The surface this binder covers is made mostly of strands, with a few adjoining loops, and it mixes hydrophobic, polar and charged side chains. It belongs to a DUF1573 domain-containing protein from an unclassified Alistipes, and the sequence shown may be just one domain of that protein.

Target sequence: MKKTALLILLTIGSLLAHAQQPPAEGGAVLGFETAKIDLGKVSKDEPKIIKFVYSNTGTKPLLITNVDVSCGCIAPEWSKQPLLPDRQDAITVRFDPRTKQGYTLLSLYVKSNSANGLQIVRIQAEVE

The binder is a 66-residue minibinder that lays two helices, joined by a loop, against this surface.

Starting binder: QQQEEEEEEELERLFLAAERRMYEMMQRMKKRMMKRGGGSKEEVERFVMRMMERFVEFQALIMRLA

Predicted starting complex, target first:
Amino acid sequence: MKKTALLILLTIGSLLAHAQQPPAEGGAVLGFETAKIDLGKVSKDEPKIIKFVYSNTGTKPLLITNVDVSCGCIAPEWSKQPLLPDRQDAITVRFDPRTKQGYTLLSLYVKSNSANGLQIVRIQAEVE
Amino acid sequence: QQQEEEEEEELERLFLAAERRMYEMMQRMKKRMMKRGGGSKEEVERFVMRMMERFVEFQALIMRLA
Repeated sequence: MKKTALLILLTIGSLLAHAQQPPAEGGAVLGFETAKIDLGKVSKDEPKIIKFVYSNTGTKPLLITNVDVSCGCIAPEWSKQPLLPDRQDAITVRFDPRTKQGYTLLSLYVKSNSANGLQIVRIQAEVE
Repeated sequence: QQQEEEEEEELERLFLAAERRMYEMMQRMKKRMMKRGGGSKEEVERFVMRMMERFVEFQALIMRLA
């Protein structure tokens, strides 16, 4: 019972927070399929390729203007062409785990002309 | 078990909000440093990346302990 009431309150709070985000109308909207990719256990000797699939859920062409990283161990590549509404593309990320050990968390800061502003996506791994 | 998952989710959400603010602050600082002409573009960008790396590593440490 207490857990059920908590779940109801969390869902209501999430819906209200979503409804308070008004600027999506009339512009480009950057939506990621998932904001966090967990690679699980990875070897230091195995570079990884990760794809963050995104779509334009707005009404105008979406342009990613830059992708910054929290670590030089990750190298993002993305399309410099506008993405039309209701289409998908991906940011491809090469991860070099050689300088990492144990639990590793990495962030990408995706800048665009989207109405919903800066988007942060993450990679998680346990580097052995 | 369910309470631990909810606490982790809330902690991650708080860290994401703080990370967004930190990133925005660092971008404003980068812009001011470039306008002053102090330091090279590469040095400023490397400094900003290192600061973000430290923040994310701190988050990783805290999440491991939780």

All structures here are computed, and each gain or loss in binding is a model's estimate of the interface, with nothing measured. Every change is made in the binder, and each mutant is compared with the parent sequence, the best design up to that point.

## Mutant 1

Problem: What happens when Phe15 goes to Trp and Glu19 to Ser in the first helix, and Met49 to Glu in the second?

Solution: Predicted binding is much weaker. Glu19 hydrogen-bonds to target Ser107 and Tyr109, packs against Tyr109 and Ile120, and forms a salt bridge with Arg122; the short Ser only grazes Ile120. Met49 lies along target Val69, Ser70, Cys71 and Gly72, whereas the charged Glu just reaches Ser70. Trp15 makes only light contact, so the other two changes are the likelier causes.

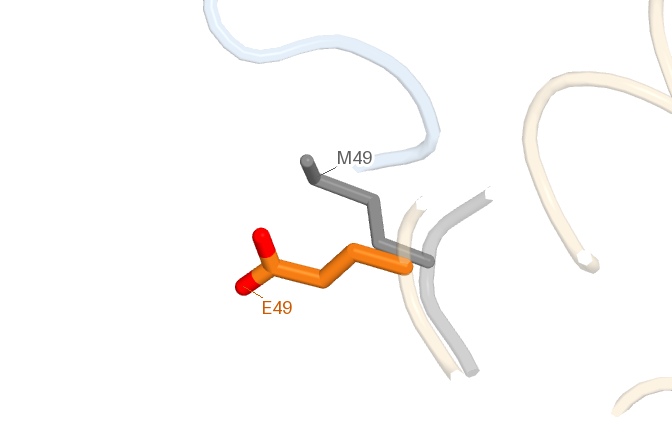
Met49 to Glu, with the old binder laid onto the new pose, old side chain gray and new orange; target residues, blue in these close-ups, are too distant to appear here. In every panel, a dashed line is a polar contact in that particular model; a bond that most other predictions lack is treated as absent in the text.

## Mutant 2

Problem: How does the binder fare with Phe15 to Met and, in the second helix, Val56 to Tyr?

Solution: The mutant scores far below the parent sequence, and the model cannot place it with confidence. In the parent, Phe15 only brushes target Arg122, while Val56 packs against target Leu105. A large ring may not fit where the compact Val sits.

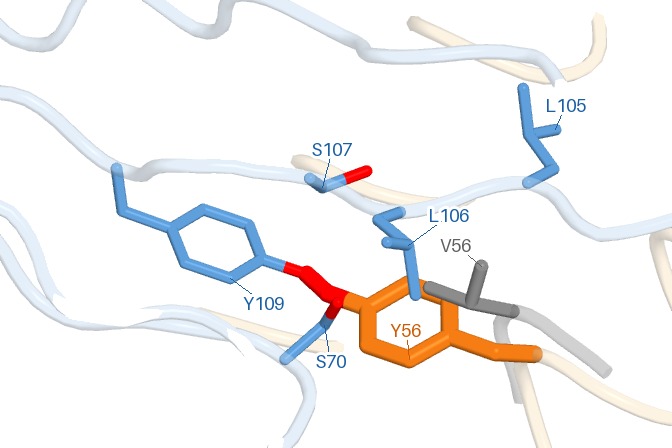
Val56 to Tyr, with target Ser70, Leu105, Leu106, Ser107 and Tyr109.

## Mutant 3

Problem: What follows from Leu16 to Phe, Arg20 to Thr and Glu57 to Trp?

Solution: Predicted affinity is lower. Leu16 rests on target Ile120 and Arg122, but Phe keeps only Ile120, and the salt bridge from binder Glu12 to Arg122 disappears. Trp57 cannot replace the charge pairing of Glu57 with target Lys100. Thr20 gains packing on target Leu118, apparently too little to compensate.

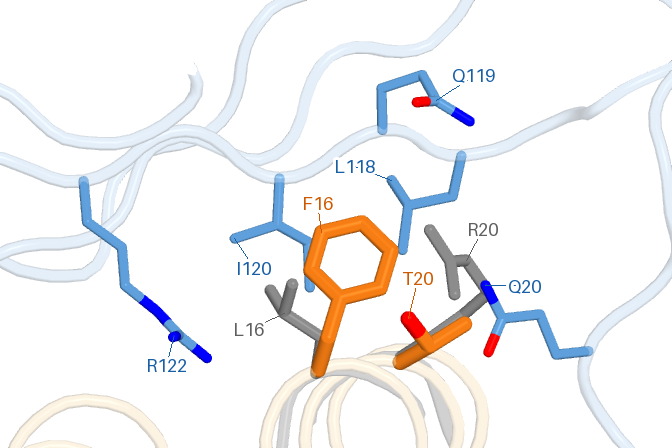
Leu16 to Phe and Arg20 to Thr, with the old binder laid onto the new pose, beside target Gln20, Leu118, Gln119, Ile120 and Arg122.

## Mutant 4

Problem: Within the second helix, what do Met49 to Phe, Ala60 to Val and Arg64 to Lys do together?

Solution: The modelled interaction gets weaker. Phe49 covers target Val69 to Cys71 but misses Gly72, which the flexible Met reaches. Val60 still packs on target Tyr103, while Lys64 loses the salt bridge Arg64 makes with target Glu126 and only skims Tyr103. Binder Glu53 and Glu57 both let go of target Lys100, suggesting that the helix sits differently.

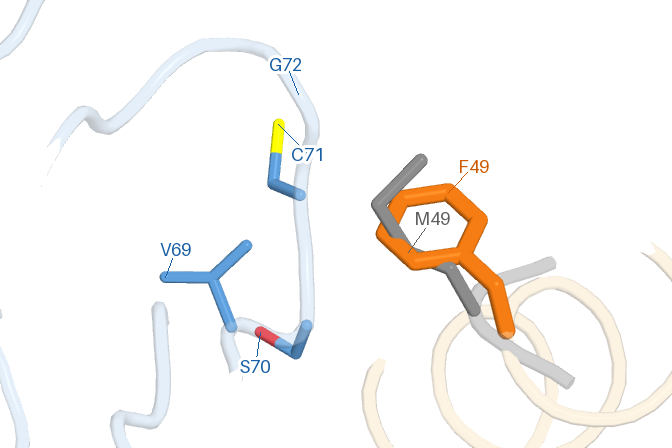
Met49 to Phe, with target Val69, Ser70, Cys71 and Gly72.

## Mutant 5

Problem: Take Tyr23 to His in the first helix and Arg64 to Tyr in the second. Which way does the prediction move?

Solution: This mutant is expected to be a weaker binder. His23 keeps the hydrogen bond to target Asp68 and the packing on Tyr109 and Leu118, but the smaller ring no longer packs on Asp68. Tyr64 stays against target Tyr103, with no charge to offer Glu126. A new hydrogen bond from binder Gln27 to target Lys111 does not rescue the design.

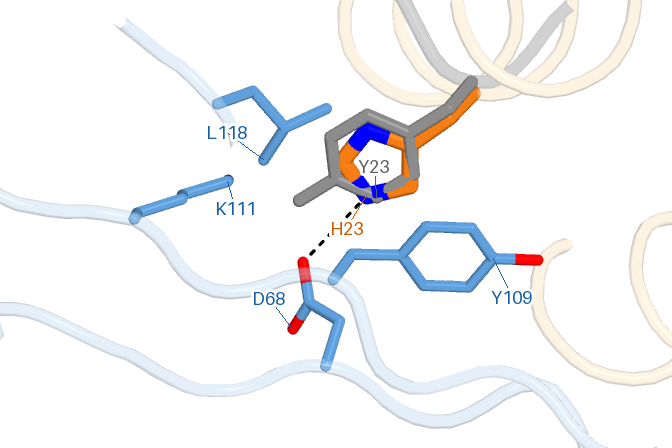
Tyr23 to His, with target Asp68, Tyr109, Lys111 and Leu118.

## Mutant 6

Problem: What is the effect of Leu16 to Val, along with Gly39 to Met in the connecting loop?

Solution: Predicted binding is stronger, and both changes enter the parent sequence. Val16 packs on target Ile120 and Arg122 just as Leu does, and position 39 has no steady contact either way. A smaller side chain may let the helix settle better, but the contacts do not explain the gain.

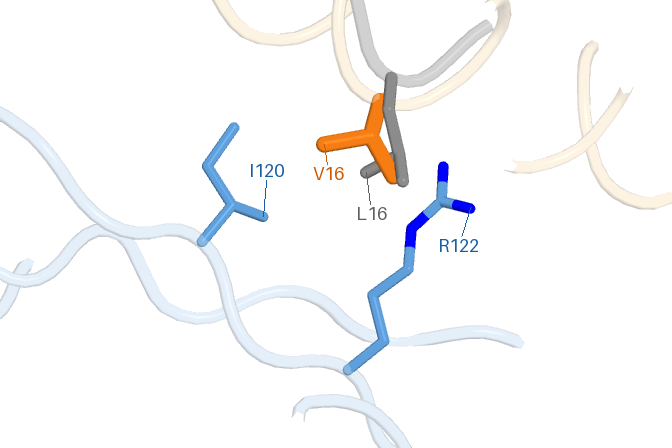
Leu16 to Val, with target Ile120 and Arg122.

## Mutant 7

Problem: How does Phe15 to Trp, paired with Glu57 to Leu, compare?

Solution: It scores below the parent sequence. Trp15, like Phe, only grazes target Arg122. Leu57 loses the salt bridge to target Lys100 and finds no lasting contact in exchange. As in mutant 3, the loss fits a preference for an acid opposite this lysine, although neither mutant isolates it.

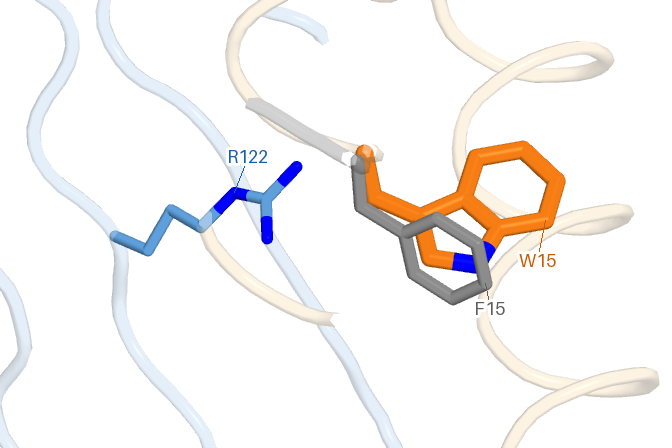
Phe15 to Trp, with target Arg122.

## Mutant 8

Problem: What about Glu12 to Ala and Phe15 to Met, both in the first helix?

Solution: Predicted affinity is about the same, so the parent sequence stays. Ala12 gives up the salt bridges to target Lys36 and Arg122, and Met15 brushes Arg122 as Phe does. A modelled salt bridge evidently can be dispensable, perhaps because water competes for it. The tolerance of Met15 also points to Tyr56 as the trouble in mutant 2.

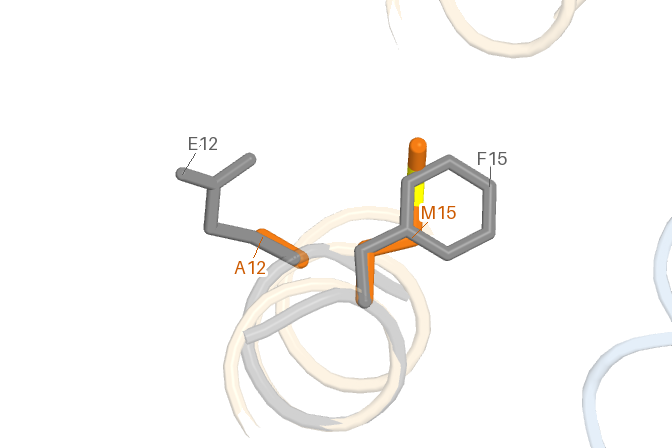
Glu12 to Ala and Phe15 to Met, with the old binder laid onto the new pose and no target residue near enough to draw.

## Mutant 9

Problem: Where do Arg20 to Leu, Tyr23 to Asn and Ala60 to Trp leave the binder?

Solution: The modelled interaction gets much weaker, with no reliable placement on the target. In the parent, Arg20 hydrogen-bonds to the backbone of target Leu118, Tyr23 engages Asp68, Tyr109 and Leu118, and Ala60 nestles against Tyr103 and Leu105. Asn may be too small to replace the ring, and Trp too large to replace the methyl group.

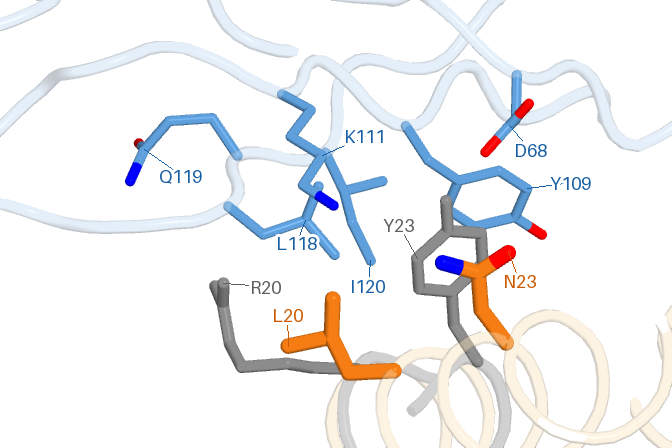
Tyr23 to Asn and Arg20 to Leu, with target Asp68, Tyr109, Lys111, Leu118, Gln119 and Ile120.

## Mutant 10

Problem: Along the first helix, Glu12 goes to Asp, Phe15 to His and Glu19 to Phe. What is the result?

Solution: Predicted affinity is far lower, and the binder's position becomes uncertain. Positions 12 and 15 tolerate change in mutant 8, so suspicion falls on position 19. Phe can neither accept hydrogen bonds from target Ser107 and Tyr109 as Glu does nor balance the charge of Arg122.

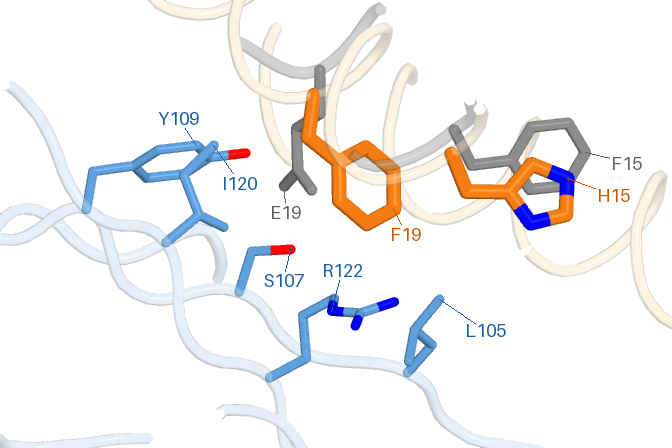
Glu19 to Phe and Phe15 to His, with target Leu105, Ser107, Tyr109, Ile120 and Arg122.

## Mutant 11

Problem: What does Tyr23 to Asn do alongside Glu57 to Val?

Solution: The mutant is expected to be a much weaker binder, and no trustworthy pose emerges. Val57 cannot pair with target Lys100, but Leu there causes no such collapse in mutant 7. Asn23 is therefore the likelier cause: it is polar, yet lacks the reach and flat face that Tyr offers target Asp68, Tyr109 and Leu118.

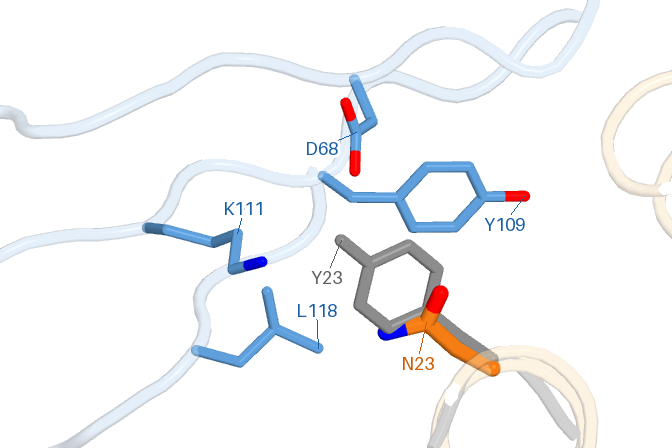
Tyr23 to Asn, with the mutant laid onto the earlier design's pose, beside target Asp68, Tyr109, Lys111 and Leu118.

## Mutant 12

Problem: How does the first helix respond to Arg20 to Gly and Gln27 to Ser?

Solution: Predicted binding is weaker. Gly20 loses the hydrogen bond to the backbone of target Leu118, and Ser27 loses the light contact of Gln with target Asp68 and Lys111, though binder Tyr23 now packs on Lys111. Both new residues are also poorer helix formers, which may contribute.

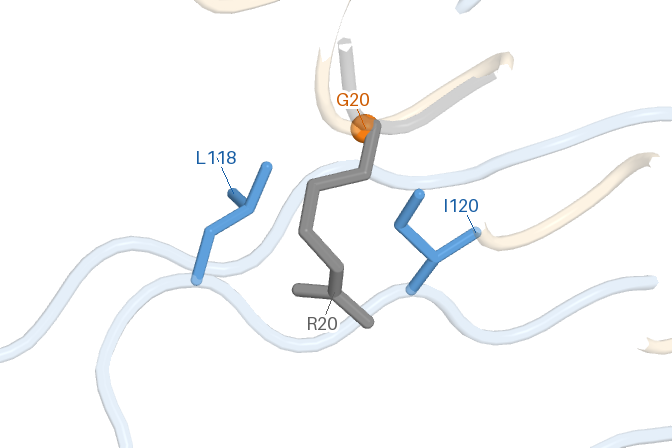
Arg20 to Gly, with the old binder laid onto the new pose, beside target Leu118 and Ile120.

## Mutant 13

Problem: What comes of Glu4 to Gln, Glu19 to Ala and, late in the second helix, Met63 to Leu?

Solution: The mutant scores below the parent sequence. Position 4 makes no steady contact, and Leu63 only skims target Leu105, where Met packs. Ala19 loses the bonds to target Ser107, Tyr109 and Arg122. Ser, Phe and Ala at position 19 all appear in lower-ranked mutants, which suggests that the carboxylate matters.

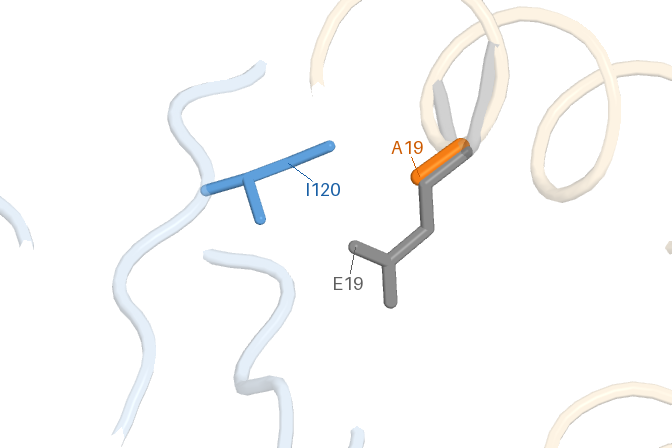
Glu19 to Ala, with the old binder laid onto the new pose, beside target Ile120.

## Mutant 14

Problem: Consider Phe15 to Leu, Arg20 to Ala and, in the loop, Gly38 to Lys. How do they fare?

Solution: Predicted affinity is higher, and all three changes join the parent sequence. Leu15 still only brushes target Arg122, Lys38 has no steady partner, and Ala20 gives up the hydrogen bond to target Leu118, lying lightly against it and Ile120. These contacts do not account for the gain. Leu and Ala both favor helices, unlike the Gly of mutant 12, so a steadier helix is one possibility.

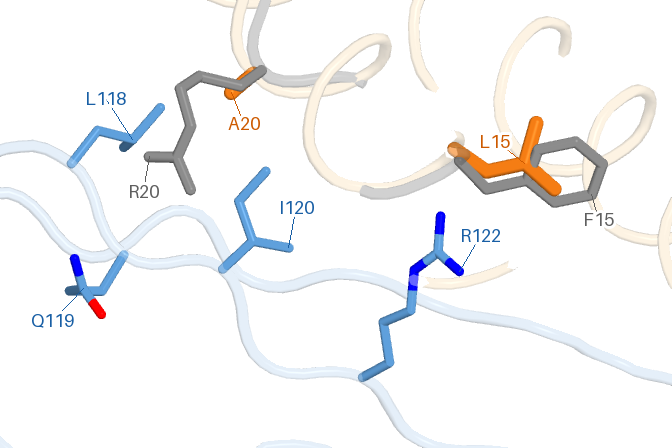
Arg20 to Ala and Phe15 to Leu, with target Leu118, Gln119, Ile120 and Arg122.

## Mutant 15

Problem: What happens with Tyr23 to Arg and, in the second helix, Gln59 to His?

Solution: Predicted binding is far weaker, and the model finds no convincing arrangement. Arg23 could in principle pair with target Asp68, but it brings positive charge near Lys111 and removes the ring that packs on Tyr109, Lys111 and Leu118. His59 may also disturb the hydrogen bond from Gln to target Arg122.

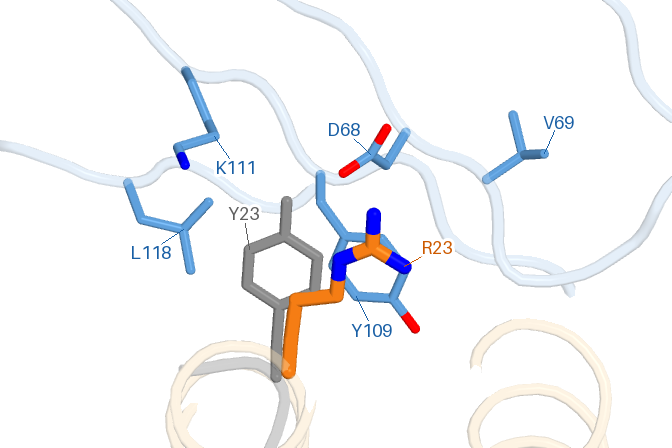
Tyr23 to Arg, with the mutant laid onto the earlier design's pose, beside target Asp68, Val69, Tyr109, Lys111 and Leu118.

## Mutant 16

Problem: What do Glu8 to Tyr, Ala60 to Gly and Arg64 to Ala do in combination?

Solution: The mutant scores about level with the parent sequence and is not kept. Position 8 has no steady contact, Gly60 loosens the packing on target Tyr103 and Leu105, and Ala64 leaves Tyr103. Binder Glu12 also loses target Arg122, and binder Met49 loses target Val69. These contacts seem to contribute little.

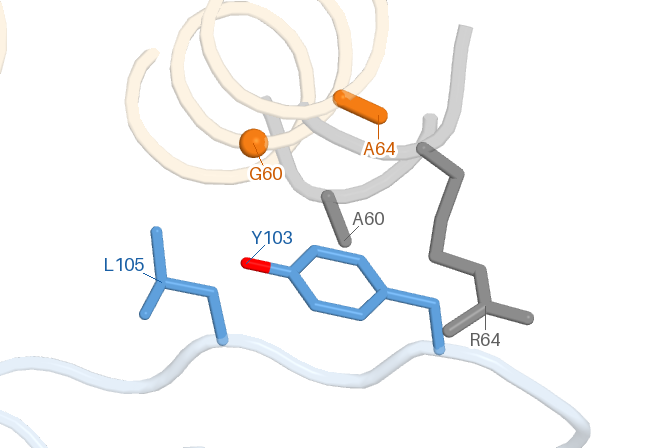
Ala60 to Gly and Arg64 to Ala, with target Tyr103 and Leu105.

## Mutant 17

Problem: How does Arg64 to Ala behave with Met22 to Glu in the first helix?

Solution: Predicted affinity is essentially unchanged, and the parent sequence stands. Neither Met nor Glu at position 22 holds onto the target. Ala64 again drops the packing on target Tyr103 at no evident cost, suggesting that this end of the helix is peripheral.

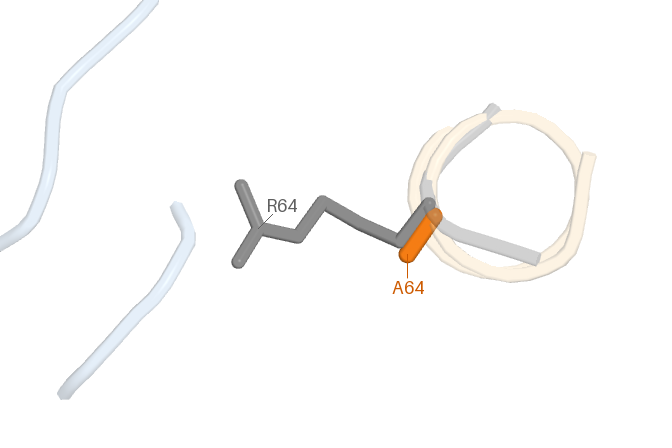
Arg64 to Ala, with the old binder laid onto the new pose and no target residue close enough to show.

## Mutant 18

Problem: What is the outcome of Ala20 to Thr with Gln59 to Tyr?

Solution: The modelled interaction gets weaker. Thr20 grazes target Leu118 and Ile120 as Ala does. Tyr59 keeps the hydrogen bond to target Arg122 and adds packing on Leu105 and Arg122. However, binder Glu12 loses its salt bridge to Arg122 and its packing on target Lys36, and binder Val16 slips off target Ile120. The ring may gain its contacts by displacing the first helix.

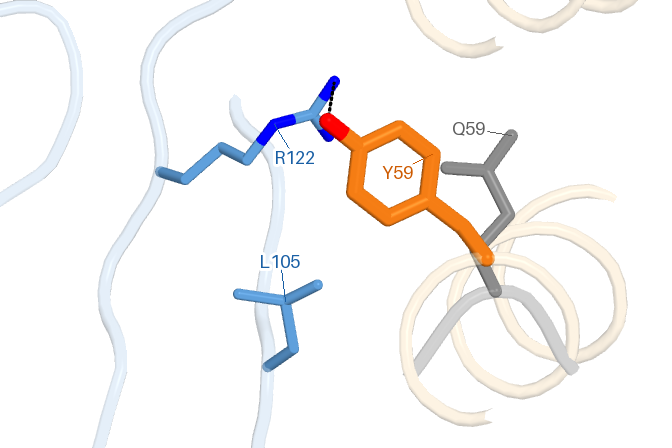
Gln59 to Tyr, with target Leu105 and Arg122.

## Mutant 19

Problem: What do Ala60 to Gly and Arg64 to Ala do on their own?

Solution: The modelled interaction is about as strong as before, and neither change is kept. Gly60 only skims target Tyr103 and Leu105, and Ala64 has no steady contact. This matches mutant 16, implying that Tyr8 there makes little difference.

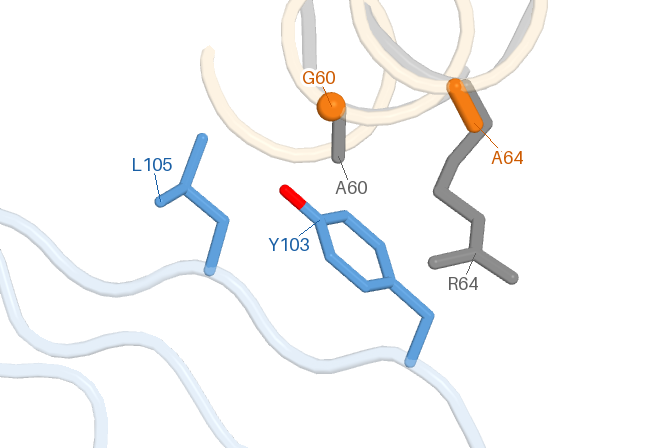
Ala60 to Gly and Arg64 to Ala, beside target Tyr103 and Leu105.

## What the target asks of a binder

The best design is mutant 14, carrying Phe15 to Leu, Leu16 to Val, Arg20 to Ala, Gly38 to Lys and Gly39 to Met. Its interface is confidently modelled, and its predicted binding is far stronger than that of the starting binder.

Final binder: QQQEEEEEEELERLLVAAEARMYEMMQRMKKRMMKRGKMSKEEVERFVMRMMERFVEFQALIMRLA

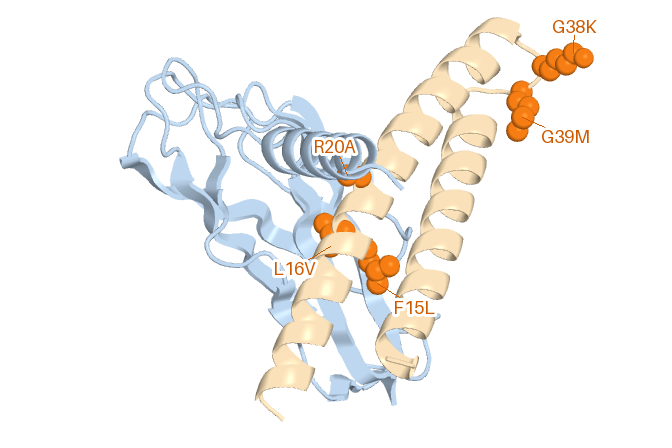
The whole final complex, with the target pale blue, the binder pale orange and the side chains that differ from the start as orange spheres.

Since every mutant combines changes, the role of each position is an inference. On the first helix, the predictions favor Glu19, whose carboxylate meets target Ser107, Tyr109 and Arg122, and Tyr23, which bonds to target Asp68 while packing on Tyr109, Lys111 and Leu118. Nearby, they favor compact residues: Val16 against target Ile120 and Arg122, and Ala20 beside Leu118.

On the second helix, they favor a flexible, hydrophobic Met49 along target Val69 to Gly72, a compact Val56 on Leu105, an acidic Glu57 facing Lys100, and Gln59 at Arg122. Binder Met52 on target Tyr109 and Glu53 at Lys100 also form part of the interface, but are untested. Binder Glu12 and Arg64 appear dispensable, and position 60 accepts Ala or Gly.

The predictions argue against bulky rings at binder positions 16, 56, 59 and 60, against removing the acids at 19 and 57, and against replacing Tyr23 or Met49.